Mutating a minibinder against a CAP domain-containing protein from Mucilaginibacter celer

Target sequence: MYRPFLPKKGDTPHVLVIGVNNVRHLKQTDQAAFIESTLKLVNKVRANGCSCGVFELPPASPFTWNDTLYNAALAHANDMLKQGYFSHTSKDGRKAADRIRQAGYTQVGFKTFTVGENIAEGQDGLKEVIADWFKSEGHCKNLMNPKFLELGLAQAGGYWVMEFGGRTIFSRTEQEQIKNGELKIEEK

Starting binder: RRRISRFYFYQGLRDGDDDEEVEMEAEEDEDGNIRRLRFRVSGSMSSEELEEVLREFERLRRRLRR

Folding the sequences together gives this model.
Amino acid sequence: MYRPFLPKKGDTPHVLVIGVNNVRHLKQTDQAAFIESTLKLVNKVRANGCSCGVFELPPASPFTWNDTLYNAALAHANDMLKQGYFSHTSKDGRKAADRIRQAGYTQVGFKTFTVGENIAEGQDGLKEVIADWFKSEGHCKNLMNPKFLELGLAQAGGYWVMEFGGRTIFSRTEQEQIKNGELKIEEK
Amino acid sequence: RRRISRFYFYQGLRDGDDDEEVEMEAEEDEDGNIRRLRFRVSGSMSSEELEEVLREFERLRRRLRR
Repeated sequence: MYRPFLPKKGDTPHVLVIGVNNVRHLKQTDQAAFIESTLKLVNKVRANGCSCGVFELPPASPFTWNDTLYNAALAHANDMLKQGYFSHTSKDGRKAADRIRQAGYTQVGFKTFTVGENIAEGQDGLKEVIADWFKSEGHCKNLMNPKFLELGLAQAGGYWVMEFGGRTIFSRTEQEQIKNGELKIEEK
Repeated sequence: RRRISRFYFYQGLRDGDDDEEVEMEAEEDEDGNIRRLRFRVSGSMSSEELEEVLREFERLRRRLRR
């Protein structure tokens, strides 16, 4: 049985009972379809490589969806909509990296922490916003960056926010050095 | 009106008191001109990473200054 997330308040799954076992009608949620469409559009290009302006970017590994990055994206898209602004810096002074960390996407337990954000206002749909981003050298470089492994994309009104994340682990040698006190890491 | 903007942040391994950090932000108008550009580097970076980021910054700066 497929359930992409817990039922929301007021959202009751359709249930058909057959015999002693429940046979449920599987519903593809708007969110599940949105995730699938987003990944298909972006990962098709990552698999082939592309030109980002003058830069020829080789194929990169496919993105996977990350719910924490999505939550950061949704919060920022909603905030821009509610407060009527367009910026990577929230009105309370938080930058994209701060919002991503606050949502729970952190460096704790990792060697490196690479994040990025694409924002847009006024595009009418998913295909248009992804196309506009690929046409821009800088936005395209985010989409093709091999350091990014995960993404989340949210829309609120006319606002679109994509959060990118990539985190690397310590090598076995580095893990031993940390264990032995030869390499010290502060995770503040 | 349609607008797009991009943000990139990298923070590397911290050893001692310093972190590697790179931050770049660029907002584009409908014609692809850069309306606002911000760039900040702190700590040390590998030559390859620094060179890559500086190449991108220079290209964006030209589109800002014309």

All structures and binding outcomes here are computed predictions, with no experimental measurements behind them.

1. In the model, R59D appeared to leave the binder no better or worse at binding the target. Arg59, on the binder's helix, had rested against the target's Phe55 and formed a salt bridge with its Glu137. Aspartate lost both contacts and put a negative charge near that glutamate. The interface evidently depended little on this ion pair, and the starting design remained the current lead.

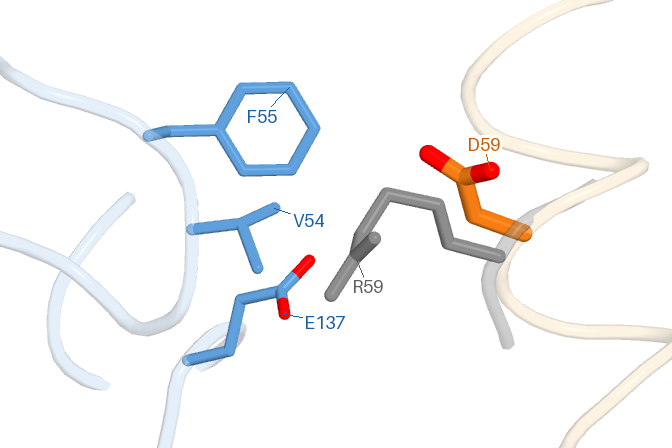
R59D beside the target's Val54, Phe55 and Glu137, with the old side chain in gray, the new one in orange and target residues in blue. The close-ups each come from a single predicted structure, whose polar contacts are dashed; some don't hold up in repeat predictions, and the text doesn't count them.

2. For E56K, the predicted binding outlook was negative. Glu56, on the same helix, had packed against the target's Lys141 and paired with its charge. The variant could not be placed on the target with confidence, so repulsion between the two lysines was only a plausible explanation. Glu56 was kept.

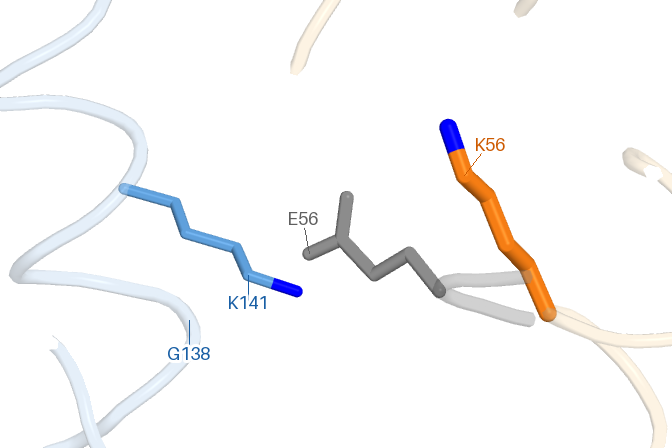
E56K with the target's Gly138 and Lys141.

3. When introduced into the binder, E49Y had essentially no effect on predicted binding. The helix residue Glu49 had formed a salt bridge with the target's Lys147, whereas tyrosine found no consistent partner. This bridge also seemed dispensable, and the current lead was unchanged.

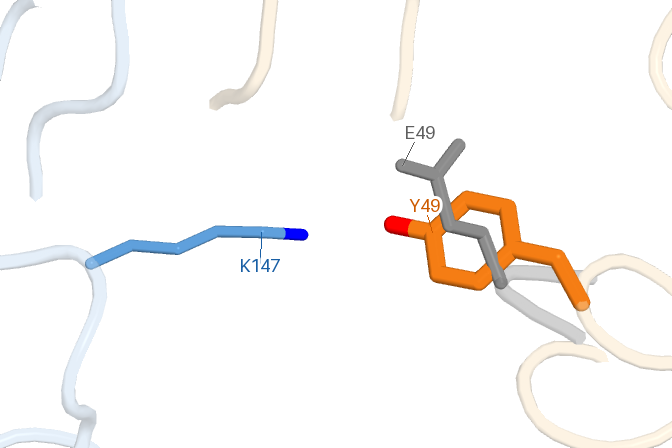
E49Y with the target's Lys147.

4. With I4F, modelled binding stayed level with the current lead. Ile4, in the binder's first strand, had packed against the target's Ala120, Trp133 and His139. Phenylalanine kept those contacts and also reached the target's Gln123 and Asp132. The site apparently had room for a larger hydrophobic group without rewarding it, so isoleucine stayed.

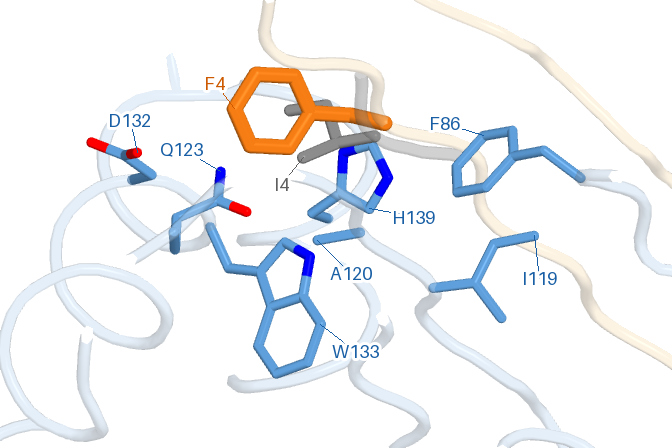
I4F among the target's Ala120, Gln123, Asp132, Trp133 and His139.

5. The Y8T variant was predicted to be on par with the current lead. Tyr8, in the first strand, had lain against the target's Thr114 and Phe148. Threonine instead touched the target's His88 and Glu117 and made backbone hydrogen bonds to Glu117 and Asn142, a role previously held by the binder's Phe7. The binder's Phe9 took over the old contacts of Tyr8. This suggested that part of the strand had slipped by one residue, letting a neighboring ring compensate. The mutation was not retained.

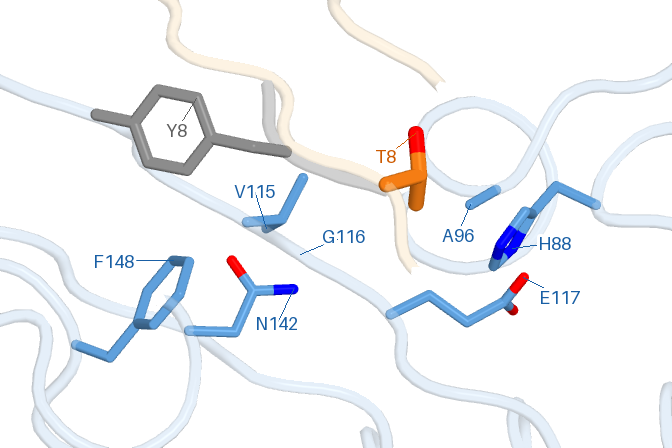
Y8T near the target's His88, Glu117, Asn142 and Phe148.

6. R3M appeared to leave the binder worse at binding in the model. Arg3, at the start of the first strand, had packed on the target's Phe86 and held its Glu121 through both a backbone hydrogen bond and a salt bridge. Methionine offers a long, greasy side chain but no charge, so the missing ion pair may have mattered. No reliable bound arrangement emerged to confirm this, and Arg3 was kept.

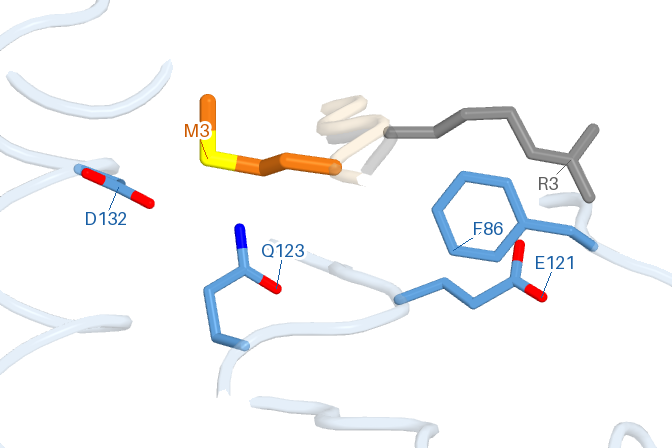
R3M with the target's Phe86, Glu121, Gln123 and Asp132.

7. The computed binding outlook for G12R was positive. Gly12, at the far end of the first strand, had only grazed the target's Gln107, Lys111 and Thr112. Arginine hydrogen-bonded to the target's Gln107, paired its backbone with Phe113 and packed against Lys188 despite their like charges.

The binder also moved. Its Arg3 took over from Arg2 at the target's Gln123 and Glu128, and its Ile4 reached the target's Phe86. The strand seemed to have slid by one residue, a change of register, so the gain could have come from the new alignment as well as the new side chain. This variant became the current lead.

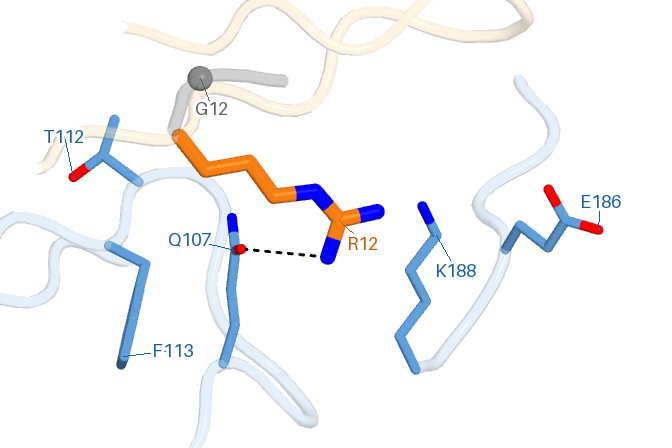
G12R with the target's Gln107, Thr112, Phe113, Glu186 and Lys188.

8. Introducing R14G impaired predicted binding. In the current lead, the loop residue Arg14 hydrogen-bonded to the backbone of the target's Gln107 and Phe110, packed against Ile185 and formed a salt bridge with Glu187. Glycine preserved only a backbone hydrogen bond with the target's Lys111. Losing the side-chain contacts probably explained the decline, and the mutation was dropped.

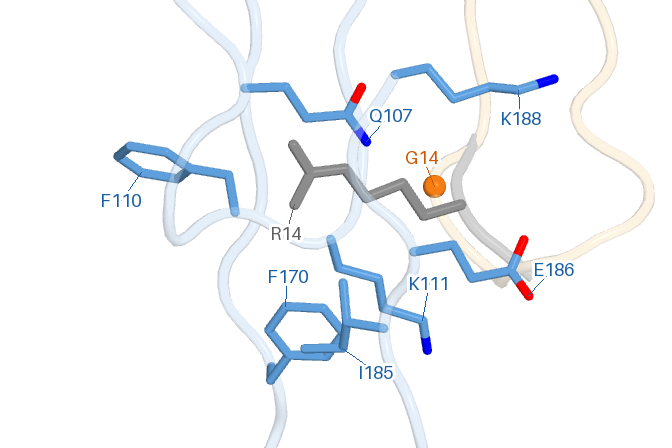
R14G near the target's Gln107, Phe110, Lys111 and Ile185.

9. With R14Y, modelled binding deteriorated relative to the current lead. Tyrosine made only glancing contact with the target's Gln107, Lys111 and Glu186, and even the backbone bond to Lys111 disappeared. In this pose, bulk apparently could not replace arginine's charge and hydrogen-bond donors. Arg14 stayed.

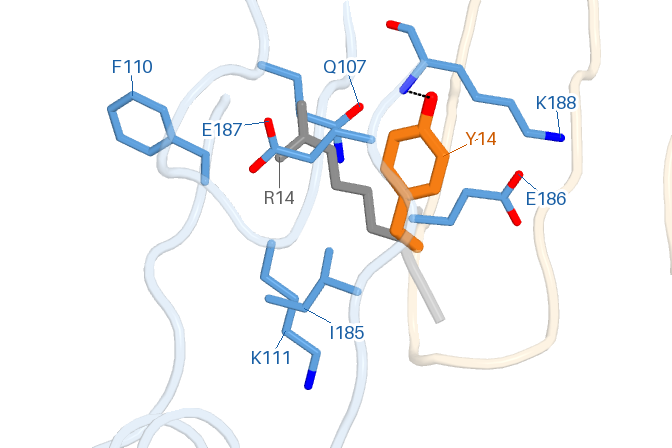
R14Y near the target's Gln107, Lys111, Glu186 and Glu187.

10. The Q11T variant was expected to bind about as tightly as the current lead. Gln11, in the first strand, had packed on the target's Thr114 and hydrogen-bonded to it and to Lys147. The shorter threonine kept both interactions with Thr114 but lost Lys147, which seemed to matter little. It was not carried forward.

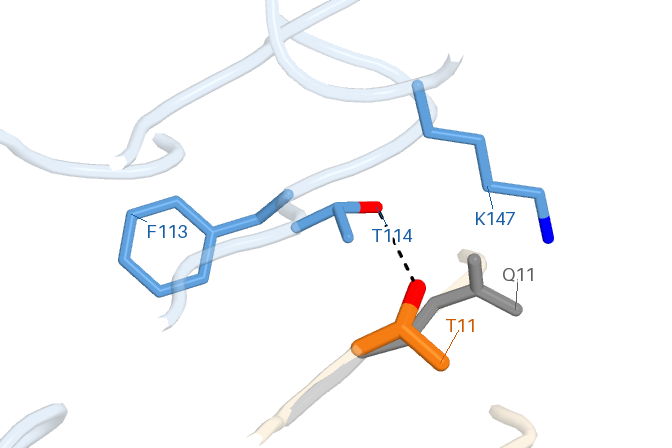
Q11T with the target's Phe113, Thr114 and Lys147.

11. In the model, R6Y left the binder far better at binding the target. In the shifted first strand, Arg6 had lain against the target's Phe86, His88 and Ile119, where the binder's Ser5 originally sat. Tyrosine packed instead on the target's Gly138 and His139, while keeping backbone hydrogen bonds to His88 and His139.

The pose shifted again, and the binder's Arg2 recovered the target's Gly122, Gln123 and Glu128, indicating a return to the starting register. A flat ring can lie closely over a glycine, which has no side chain in the way, and this fit may have favored that alignment. The variant, carrying G12R and R6Y, became the current lead.

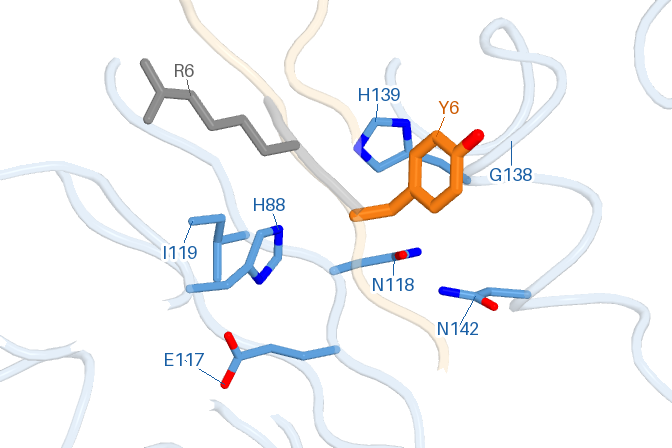
R6Y with the target's His88, Ile119, Gly138, His139 and Asn142.

12. For S5F, the predicted binding outlook was neutral. Ser5, in the first strand, had touched the target's Phe86, His88 and Ile119. Phenylalanine preserved these contacts and the position's backbone hydrogen bonds and added the target's Ser87, but lost serine's side-chain bond to His88. Extra packing may have offset that loss, or the backbone may simply have mattered most here. Serine was kept.

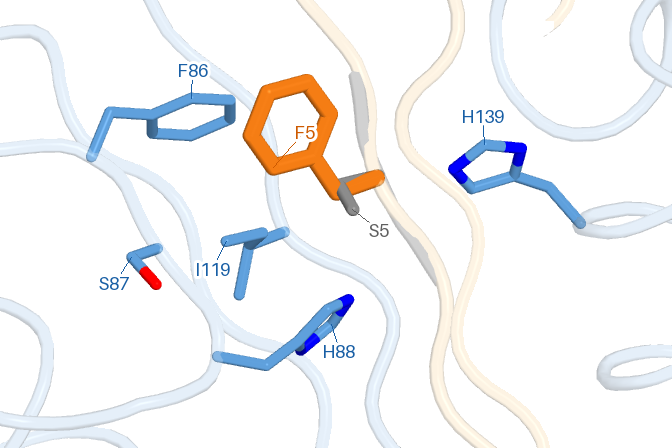
S5F with the target's Phe86, Ser87, His88, Ile119 and His139.

13. When introduced into the current lead, I4H severely impaired predicted binding. Histidine left the site that Ile4 had filled between the target's Ala120, Trp133 and His139, and touched only its Phe86. The strand appeared to slip again, with the binder's Ser5 moving onto the target's His139 and Arg2 losing its partners. Since phenylalanine had been tolerated here earlier, histidine's polarity was a likelier cause than its size. The mutation was rejected.

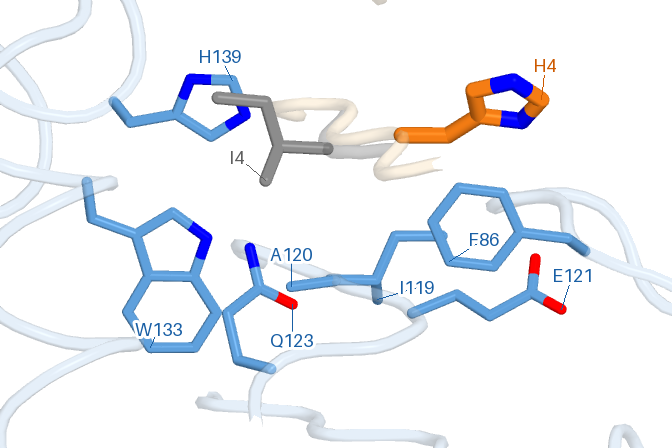
I4H with the target's Phe86, Ala120, Trp133 and His139.

14. With Q11R, computed binding persisted about unchanged. In the restored register, Gln11 had contributed only a backbone hydrogen bond to the target's Phe113. Arginine kept it, hydrogen-bonded to the target's Gln107 and packed against Lys188. However, it also approached the target's positively charged Arg101, and the binder's Glu21 lost its salt bridge to Lys188. Gains and losses may have cancelled, and the current lead stood.

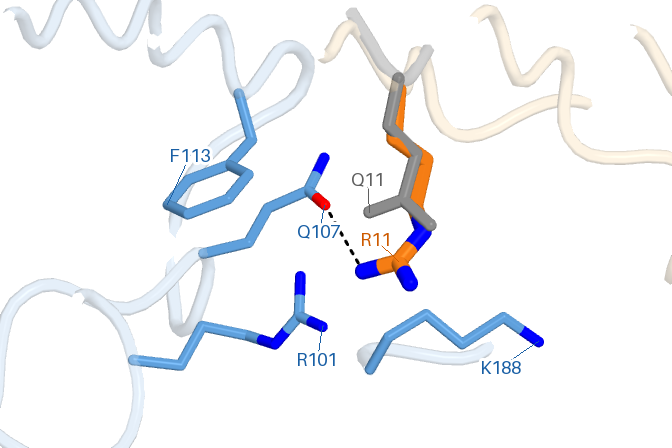
Q11R with the target's Arg101, Gln107, Phe113 and Lys188.

15. The variant combining Q11R and R14L was predicted to bind more tightly than the current lead. Arg11 made much the same contacts as it had alone, and the binder's Glu21 again lost its bridge. Arg14 had by now lost its earlier network and merely brushed the target's Lys184 and Ile185, as did the leucine replacing it. On the binder's helix, Arg63 gained a salt bridge with the target's Glu137.

Because Q11R alone had been neutral, the comparison pointed to R14L, at least in the presence of Arg11. The contacts at position 14 did not explain the gain. Both mutations were carried forward.

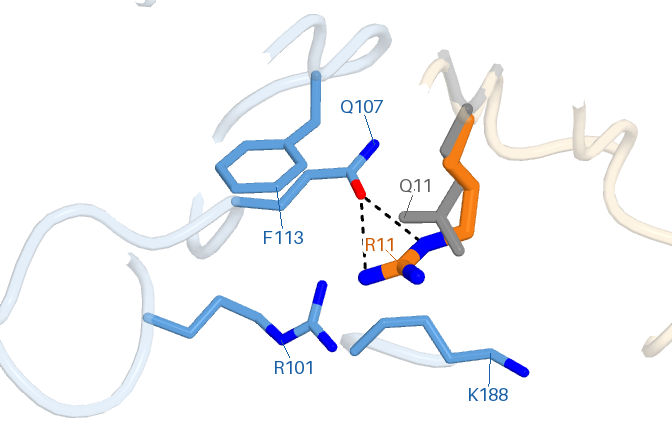
Q11R in the double variant, with the target's Arg101, Gln107, Phe113 and Lys188.

The best design overall carried R6Y, Q11R, G12R and R14L. It had a confidently modelled interface and was predicted to bind far better than the starting binder.

Final binder: RRRISYFYFYRRLLDGDDDEEVEMEAEEDEDGNIRRLRFRVSGSMSSEELEEVLREFERLRRRLRR

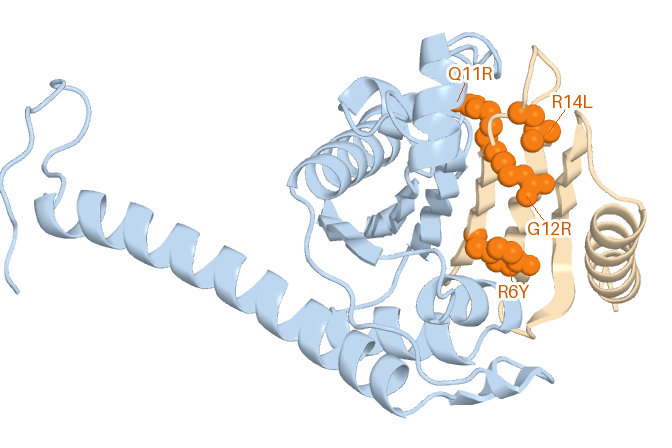
The final complex, with the target in pale blue, the binder in pale orange and the side chains that differ from the start as orange spheres.

Against this target, the predictions favored a binder strand whose backbone paired with the target's Glu121, Ile119, Glu117, Val115 and Phe113. At one end, they favored arginine at binder position 3 beside the target's Glu121, a hydrophobic residue at position 4 against Trp133, and tyrosine at position 6 over Gly138 and His139. Position 5 accepted serine or phenylalanine. The binder's Arg2, Phe7 and Phe9 also lined the interface but were never mutated.

At the other end, the favored combination was arginine at positions 11 and 12 with leucine at 14. Side-chain needs here seemed to depend on register: Arg11 ended up holding the target's Gln107, while Arg12 lay against its Lys111 and Thr112. On the helix, the predictions favored keeping glutamate at position 56 opposite the target's Lys141, whereas the salt bridges from positions 49 and 59 were expendable.

The predictions argued against histidine at position 4, uncharged methionine at 3, lysine at 56 and, in the shifted register, glycine or tyrosine at 14. Added contacts alone often brought no predicted gain, and each mutation had to be judged with the alignment of the whole strand in mind.